# A nanobody against the helical face of transaldolase

A tyrosine on a helix of the target, transaldolase from Desulfovibrionaceae, sat at the centre of this site, met by all three CDRs of the starting nanobody. Around it lay acidic side chains, a polar loop and a second helix bearing lysines.

Target sequence: MQIFLEPMTIYEVSDALNYKLIDGVNLCSDLGDHDQSSFDETIIKIAKMINGPVFVSITGSTADEMLESARKTLKLGPNVVLKVKANLEGLKTLKTLSEQNINANMTSIENPVQAAMAVRANAKFVTISNKKTNTAECGRFELIKSTSQIFQTVDNKQHKTQIVVSGFESGLTGNNKVTEAIMAGADAISVSYDLLIRLAQNQ

Starting nanobody: DVQLVESGGGVVQPGGSLRLSCVASGYSFSNLFMGWYRQAPGKEREKVAHIYGGDYTDYADSAKGRFTISRDESKNTVYLQMNSLRPEDTAAYYCRAYSVLKKKFYWGQGTLVTVSS

Predicted starting complex, target first:
């Protein structure tokens, strides 16, 4: 079971590492300019601070644009893992990255078949949001569970693709949703600093 | 609350050195993320150096190779060693601390550094 931090500041990363609470960092939003550094400079610093994955989203509407974004993003650190959206252009991008032995995390999974396609393309991770969307065919627990069951039957001899669950609320409801995600078969959780500390402090 | 007291400023000739100190009190020093900023007359306050957990340090381009930030946990103190000082380094130097749990920045009163012949 791995724990990834969704930080609002680089200081949250440093503090979580001091407590040895996290295995990686999931950058879900632009961090504030708390130390007068660009976003790229902040990613470089985080990548040096942690011995684990740093998830960074790539941009672009086409696979060519996404690959150019990937090229630039990978320069930020050897432990940077690209987040690629689960759509047709993202699957094309993932296939090309896999052919180059580049680790990726396919995000915005809406059904278990999308997750299976990511496994076949040798994704290292898939990410399911615990936050319900209007386009979801099933509940978030059922999506996580179905994806976990499909992964148990898919033979990926090169890598075991891990299920990351993100999008937890920071409040008391978030604690319960983390437990549900783990019981549904999540291999990792991605949580805010406030939720991380609440989970660790038995409060 | 956190209190920060800077010292070590003064007047120095170009090429000289100064060591600034910032003593923190009122909160556990090990939980504070420390940095140095400066403000020259008529200019905006700018980053000089930060120190993070695991002794990772970060410098503004103007400070790289000349300034060194360090900390001493036993004295609750962060330092800025400034070498090869130039007239453009003349400024008020401020210590800053950040507490993740309180989500708050704290500033010292500043110490003046004047580099002139």
């Amino acid at each position: 079971m791995q724990i990834f931090l969704e930080p609002m500041t680089i200081y949250e990363v440093s503090d979580a590492l001091n407590y040895k609470l996290i295995d990686g960092v999931n950058l879900c939003s632009d961090l504030g300019d708390h130390d007068q550094s660009s976003f790229d400079e902040t990613i470089i610093k985080i990548a040096k601070m942690i011995n684990g994955p740093v998830f960074v989203s790539i941009t672009g509407s086409t696979a060519d644009e996404m690959l150019e974004s990937a090229r630039k993003t990978l320069k930020l650190g050897p432990n940077v893992v690209l987040k690629v959206k689960a759509n047709l252009e993202g699957l094309k991008t993932l296939k090309t990255l896999s052919e180059q032995n580049i680790n990726a995390n396919m995000t915005s999974i809406e059904n278990p078949v999308q997750a299976a396609m990511a496994v076949r393309a040798n994704a290292k991770f898939v990410t399911i949001s615990n936050k319900k969307t209007n386009t979801a065919e099933c509940g978030r627990f059922e999506l996580i569970k179905s994806t976990s069951q499909i992964f148990q039957t898919v033979d990926n001899k090169q890598h075991k693709t891990q299920i990351v669950v993100s999008g937890f609320e920071s409040g008391l409801t978030g604690n319960n949703k983390v437990t549900e995600a783990i019981m549904a078969g999540a291999d990792a959780i991605s949580v805010s600093y406030d939720l991380l500390i609440r989970l660790a402090q038995n409060q | 609350d956190v209190q920060l007291v800077e010292s070590g400023g003064g007047v120095v000739q170009p090429g000289g050195s100064l060591r600034l100190s910032c003593v923190a009190s009122g909160y556990s020093f090990s939980n504070l993320f420390m940095g140095w900023y400066r403000q020259a007359p008529g200019k905006e306050r700018e980053k000089v150096a930060h120190i993070y957990g695991g002794d990772y340090t970060d410098y503004a381009d103007s400070a790289k190779g000349r300034f060194t930030i360090s900390r001493d946990e036993s004295k609750n103190t962060v330092y800025l060693q400034m070498n090869s000082l130039r007239p453009e380094d003349t400024a008020a130097y401020y210590c800053r601390a950040y507490s993740v749990l309180k989500k708050k920045f704290y500033w010292g009163q500043g110490t003046l550094v004047t580099v002139s012949s």

All structures and effects on binding were computed, and none was measured. Residues are numbered sequentially along each chain, not by an antibody scheme.

## CDR2 and CDR1 against the target helices

The first design, Y56F in CDR2, gave a predicted gain. Binder Y56 had rested against target K45 and K48, and the phenylalanine kept those contacts while adding target M49. Methionine and the hydrocarbon stems of lysines offer a nonpolar surface, which may have suited a ring without a hydroxyl. This design became the running best.

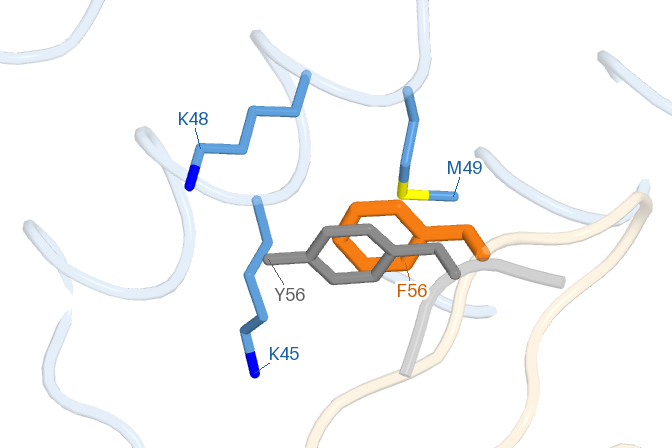
Y56F beside target K45, K48 and M49, with the old side chain in gray, the new one in orange and target residues in blue. Each close-up shows one of several predicted models, with close polar atoms joined by dashes; a bond that most other predictions lack is treated as absent in the text.

G54L left predicted binding about the same. The CDR2 glycine had only grazed target N18, and leucine did no more. The position seemed to have room for a side chain but little for it to grip, and the mutation was not kept.

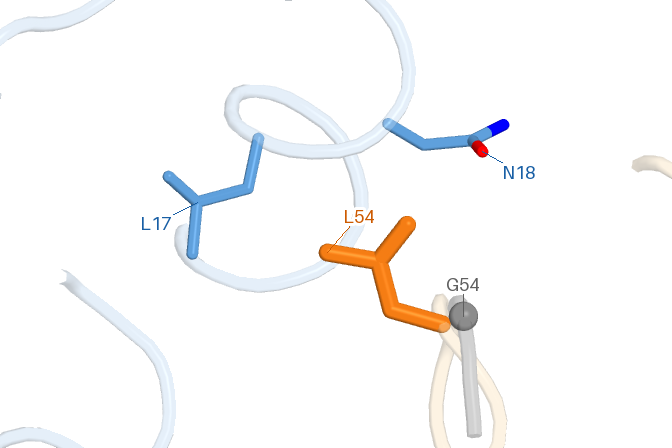
G54L with target L17 and N18.

With F33L in CDR1, predicted affinity decreased. Binder F33 had lain across target Y11, S14 and D15, whereas leucine reached only Y11 and S14. Binder V100 picked up target D15, but framework residues R45 and K47 lost backbone-mediated hydrogen bonds with the target loop at D35 and Q36. Those distant losses suggested that the nanobody had shifted in its seat. F33 was retained.

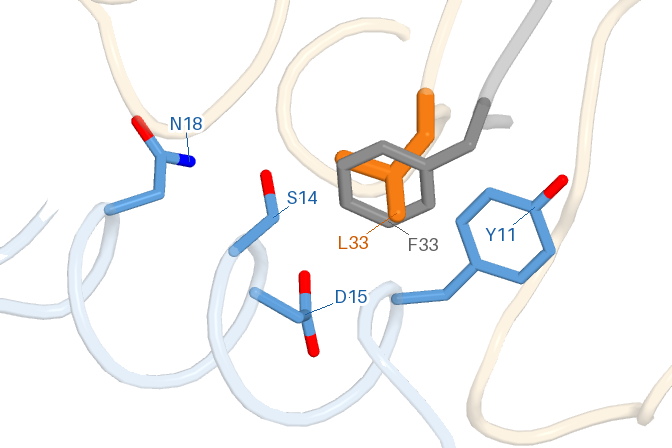
F33L against target Y11, S14, D15 and N18.

F33S+L101W was predicted to be harmless, though no improvement. Serine kept only the contact with target Y11. In CDR3, L101 had brushed target Y193, and tryptophan added equally faint contacts with D15, Y19 and I197. Binder H50 moved from target D35 to Y11, and binder V100 gained target D15. The contacts did not explain why serine was tolerated here when leucine alone was not. Tryptophan may have compensated, or the survival of the framework hydrogen bonds may have mattered. Neither mutation was carried forward.

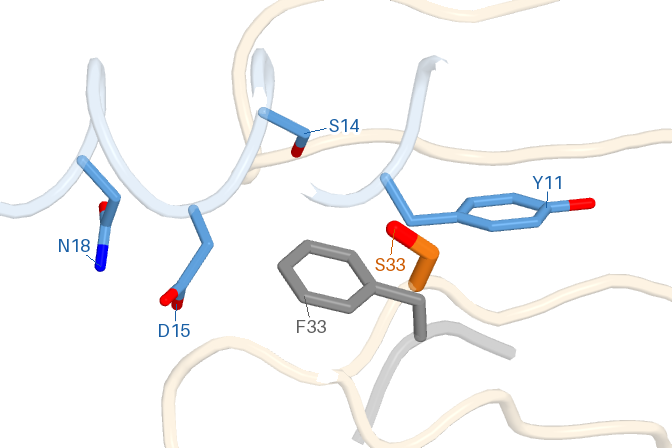
F33S against target Y11, S14, D15 and N18.

G54D+F56P brought a large predicted loss. No reliable bound arrangement emerged, so there were no new contacts to read. Proline removed the ring that had covered target K45, K48 and M49, and it also restricts the backbone, while aspartate put a charge on a formerly flexible position near target N18. Either could have disturbed CDR2, and the running best stayed as it was.

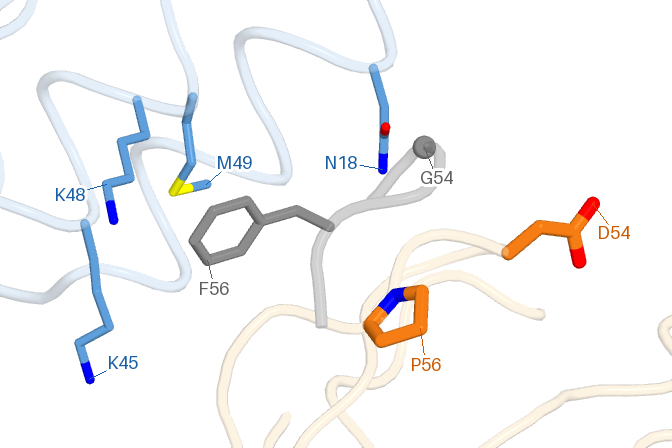
G54D+F56P laid onto the earlier design's pose, with target N18, K45, K48 and M49.

## CDR3 and CDR2 around target Y11

The CDR3 design Y98F+K103R was expected to be a weaker binder. Binder position 98 still leaned on target Y11, and arginine kept the lysine's salt bridge to target D194 while adding one to E12. These contacts did not account for the loss, and they showed that an extra salt bridge in a model need not mean a better design. Both mutations were dropped.

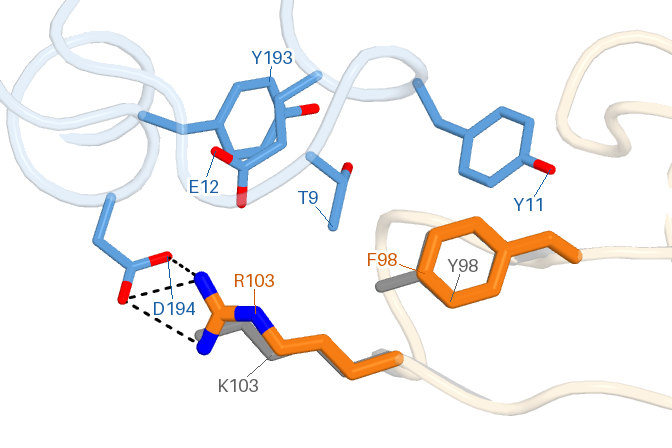
Y98F+K103R with target T9, Y11, E12, Y193 and D194.

Predicted binding was much weaker with Y52W+F105L, and the nanobody could not be placed with confidence. In the running best, Y52 of CDR2 had nestled against target I10, Y11 and S14 and hydrogen-bonded to D35, while F105 of CDR3 had touched target Y11 and H34. Tryptophan is bulkier than tyrosine and lacks its hydroxyl, and leucine has no aromatic face. The pair was discarded without revealing which change cost more.

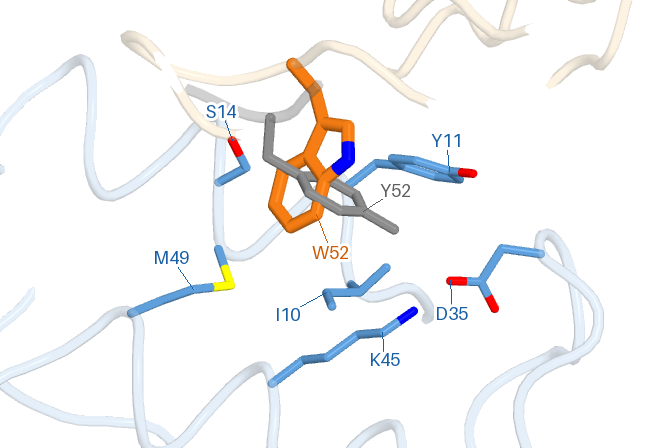
Y52W among target I10, Y11, S14, D35, K45 and M49.

Y52S on its own was predicted to be very harmful, and it too gave no trustworthy complex. Serine has a hydroxyl, but it was probably too short to reach target D35 or to fill the space against I10, Y11 and S14. This single mutation pointed to binder Y52 as an anchor, and the tyrosine stayed.

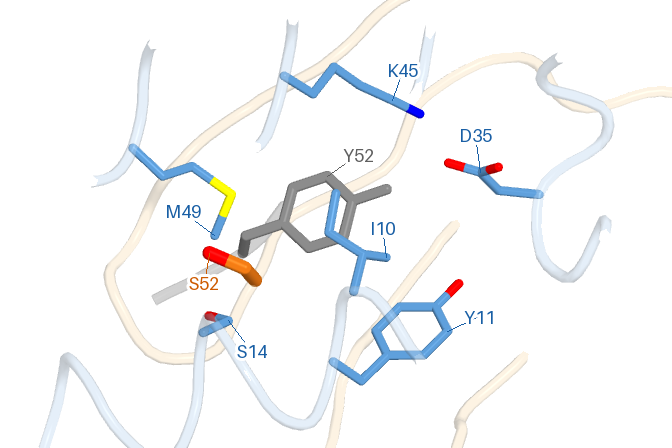
Y52S superimposed on the earlier design's pose, with target I10, Y11, S14, D35, K45 and M49.

G53L made no appreciable difference to predicted affinity. The backbone hydrogen bond from this CDR2 position to target S14 survived, and leucine added contact with target N18. A nonpolar side chain against a polar amide may have offered little, and the running best kept its glycine.

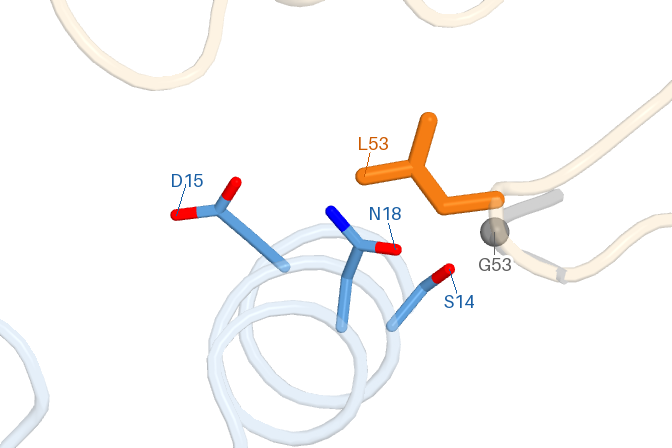
G53L next to target S14, D15 and N18.

For D58K+V100D, predicted affinity decreased sharply, and the bound position became uncertain. Binder D58 had formed a salt bridge with target K45, although it also lay near the like-charged target D35. A lysine there would face another lysine. Binder V100 had sat against target Y11, E12 and Y193, where an aspartate would bring negative charge to an already acidic surface. Repulsion was plausible at both sites, but their effects could not be separated. Neither mutation was kept.

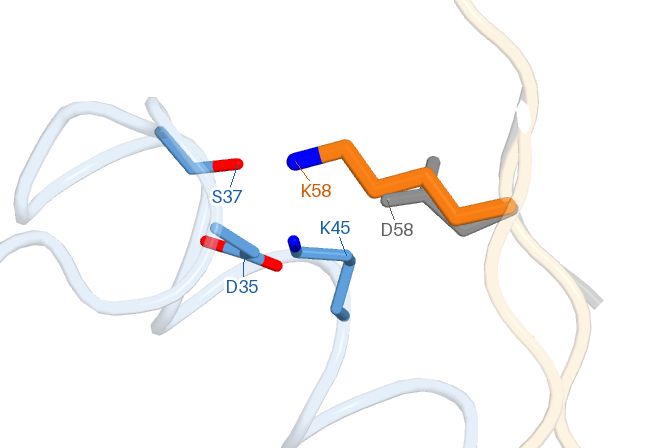
D58K laid onto the earlier design's pose, with target D35, S37 and K45.

## Along the target helix from I10 to Y19

N31R in CDR1 was predicted to be helpful. The asparagine had only skimmed target Y19. Arginine lay against target D15 and Y19, formed a salt bridge with D15 and hydrogen-bonded to Y193. Its length and positive charge apparently suited this patch of carboxylate and tyrosines. Elsewhere, binder H50 traded target D35 for Y11, binder Y52 gained a hydrogen bond to target K45, and binder V100 reached target D15. N31R joined Y56F in the running best.

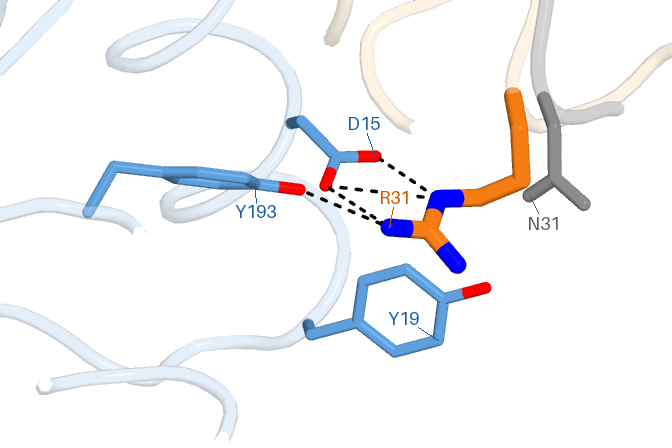
N31R with target D15, Y19 and Y193.

Y52E produced a large predicted loss. Glutamate made a salt bridge with target K45 and a backbone hydrogen bond to S14, but it gave up the ring's contacts with I10 and Y11. It also set a negative charge beside target D35, to which the tyrosine had hydrogen-bonded. Binder K47 lost its hydrogen bonds to target Q36 and S37, and binder H50 left target Y11. As with serine, a polar side chain seemed unable to replace the tyrosine's fit, and the mutation was discarded.

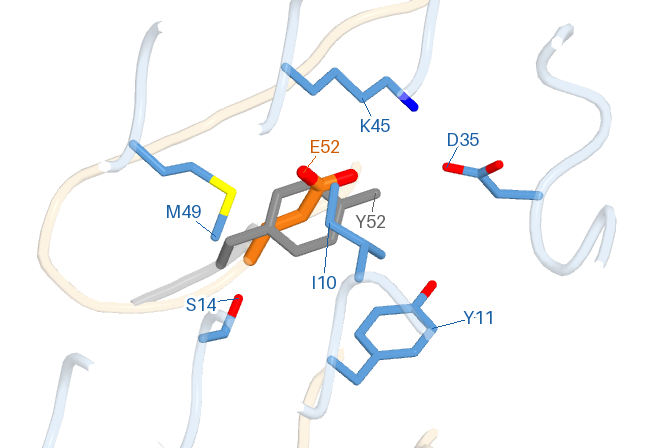
Y52E among target I10, Y11, S14, D35, K45 and M49.

Predicted binding was essentially unchanged by S30G. This CDR1 serine had made only glancing contact with target N18 and Y19, and glycine remained marginally in touch with N18. Binder Y37 gained target Q36, and binder H50 returned from target Y11 to D35. The serine side chain appeared to contribute little, and the running best was left alone.

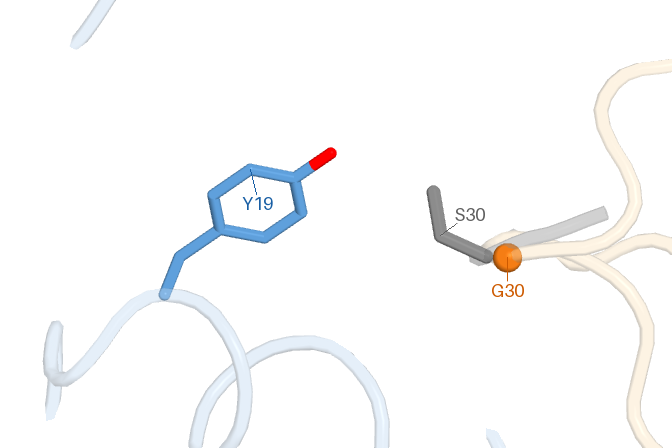
S30G near target Y19.

The design G53N+V100I was expected to be a stronger binder. Asparagine kept the backbone hydrogen bond to target S14, added a side-chain one, and settled against S14 and N18. Isoleucine held the valine's contacts with target Y11, D15 and Y193 and extended to E12. Binder Y52 gained target S14 and M49, and binder H50 switched from target Y11 to D35. In exchange, binder R31 lost its close packing with target D15 while keeping the salt bridge, and binder K47 lost its hydrogen bond to the backbone of target D35.

A polar partner for target S14 may have supplied what leucine at binder position 53 had not, or the larger isoleucine may have filled its niche better. Neither mutation was tested alone, and both entered the running best.

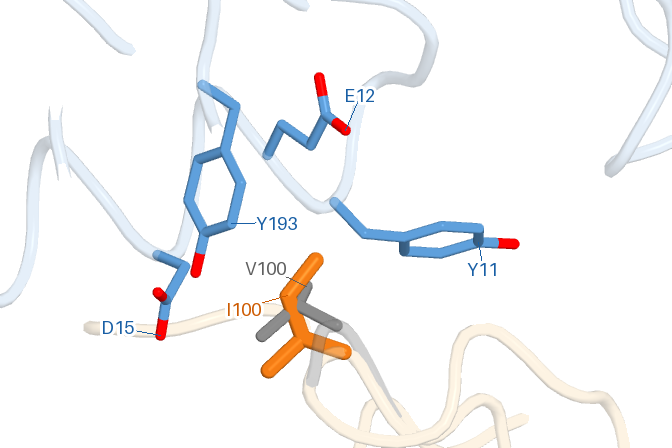
V100I against target Y11, E12, D15 and Y193.

With R31M, predicted binding was far weaker. Methionine is long but uncharged, and it lost the salt bridge to target D15 and the hydrogen bond to Y193, keeping just a light touch on Y19. Together with the earlier asparagine, this suggested that the position depended on arginine's charged, hydrogen-bonding tip and that length alone was insufficient. R31 was retained.

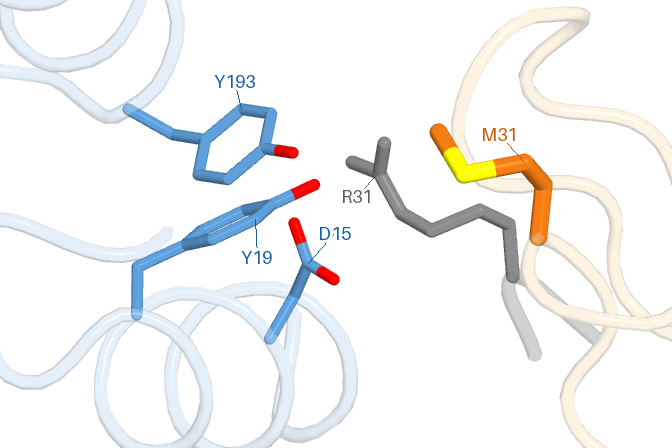
R31M with target D15, Y19 and Y193.

## The whole interface

The best design overall was N31R+G53N+Y56F+V100I, a large predicted gain over the start, with a confidently modelled interface.

Final sequence: DVQLVESGGGVVQPGGSLRLSCVASGYSFSRLFMGWYRQAPGKEREKVAHIYNGDFTDYADSAKGRFTISRDESKNTVYLQMNSLRPEDTAAYYCRAYSILKKKFYWGQGTLVTVSS

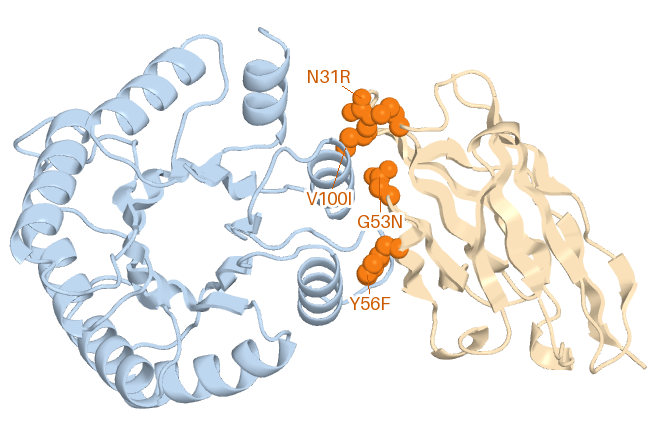
The final complex, with the target in pale blue, the binder in pale orange and the side chains that differ from the start as orange spheres.

The predictions favored a binder that surrounded target Y11 with aromatic and nonpolar side chains and matched the charges around it. The clearest preferences on the binder were tyrosine at 52, covering target I10 and Y11 while bonding to D35, and arginine at 31, engaging target D15 and Y193. Phenylalanine was preferred to tyrosine at 56, over the target's lysine stems and M49, and to leucine at 33. Asparagine at 53 and isoleucine at 100 were favored as a pair.

In the final model, binder R45, K47 and R96 held the target loop from H34 to S37, and binder D58 and K103 paired with target K45 and D194, respectively, although none of these was varied alone. Changes at binder positions 30 and 54 offered no predicted benefit. The predictions argued against replacing Y52 or removing the charge at 31. Less certainly, because the evidence came from paired mutations, they also disfavored proline at 56, a positive charge at 58 and a negative charge at 100.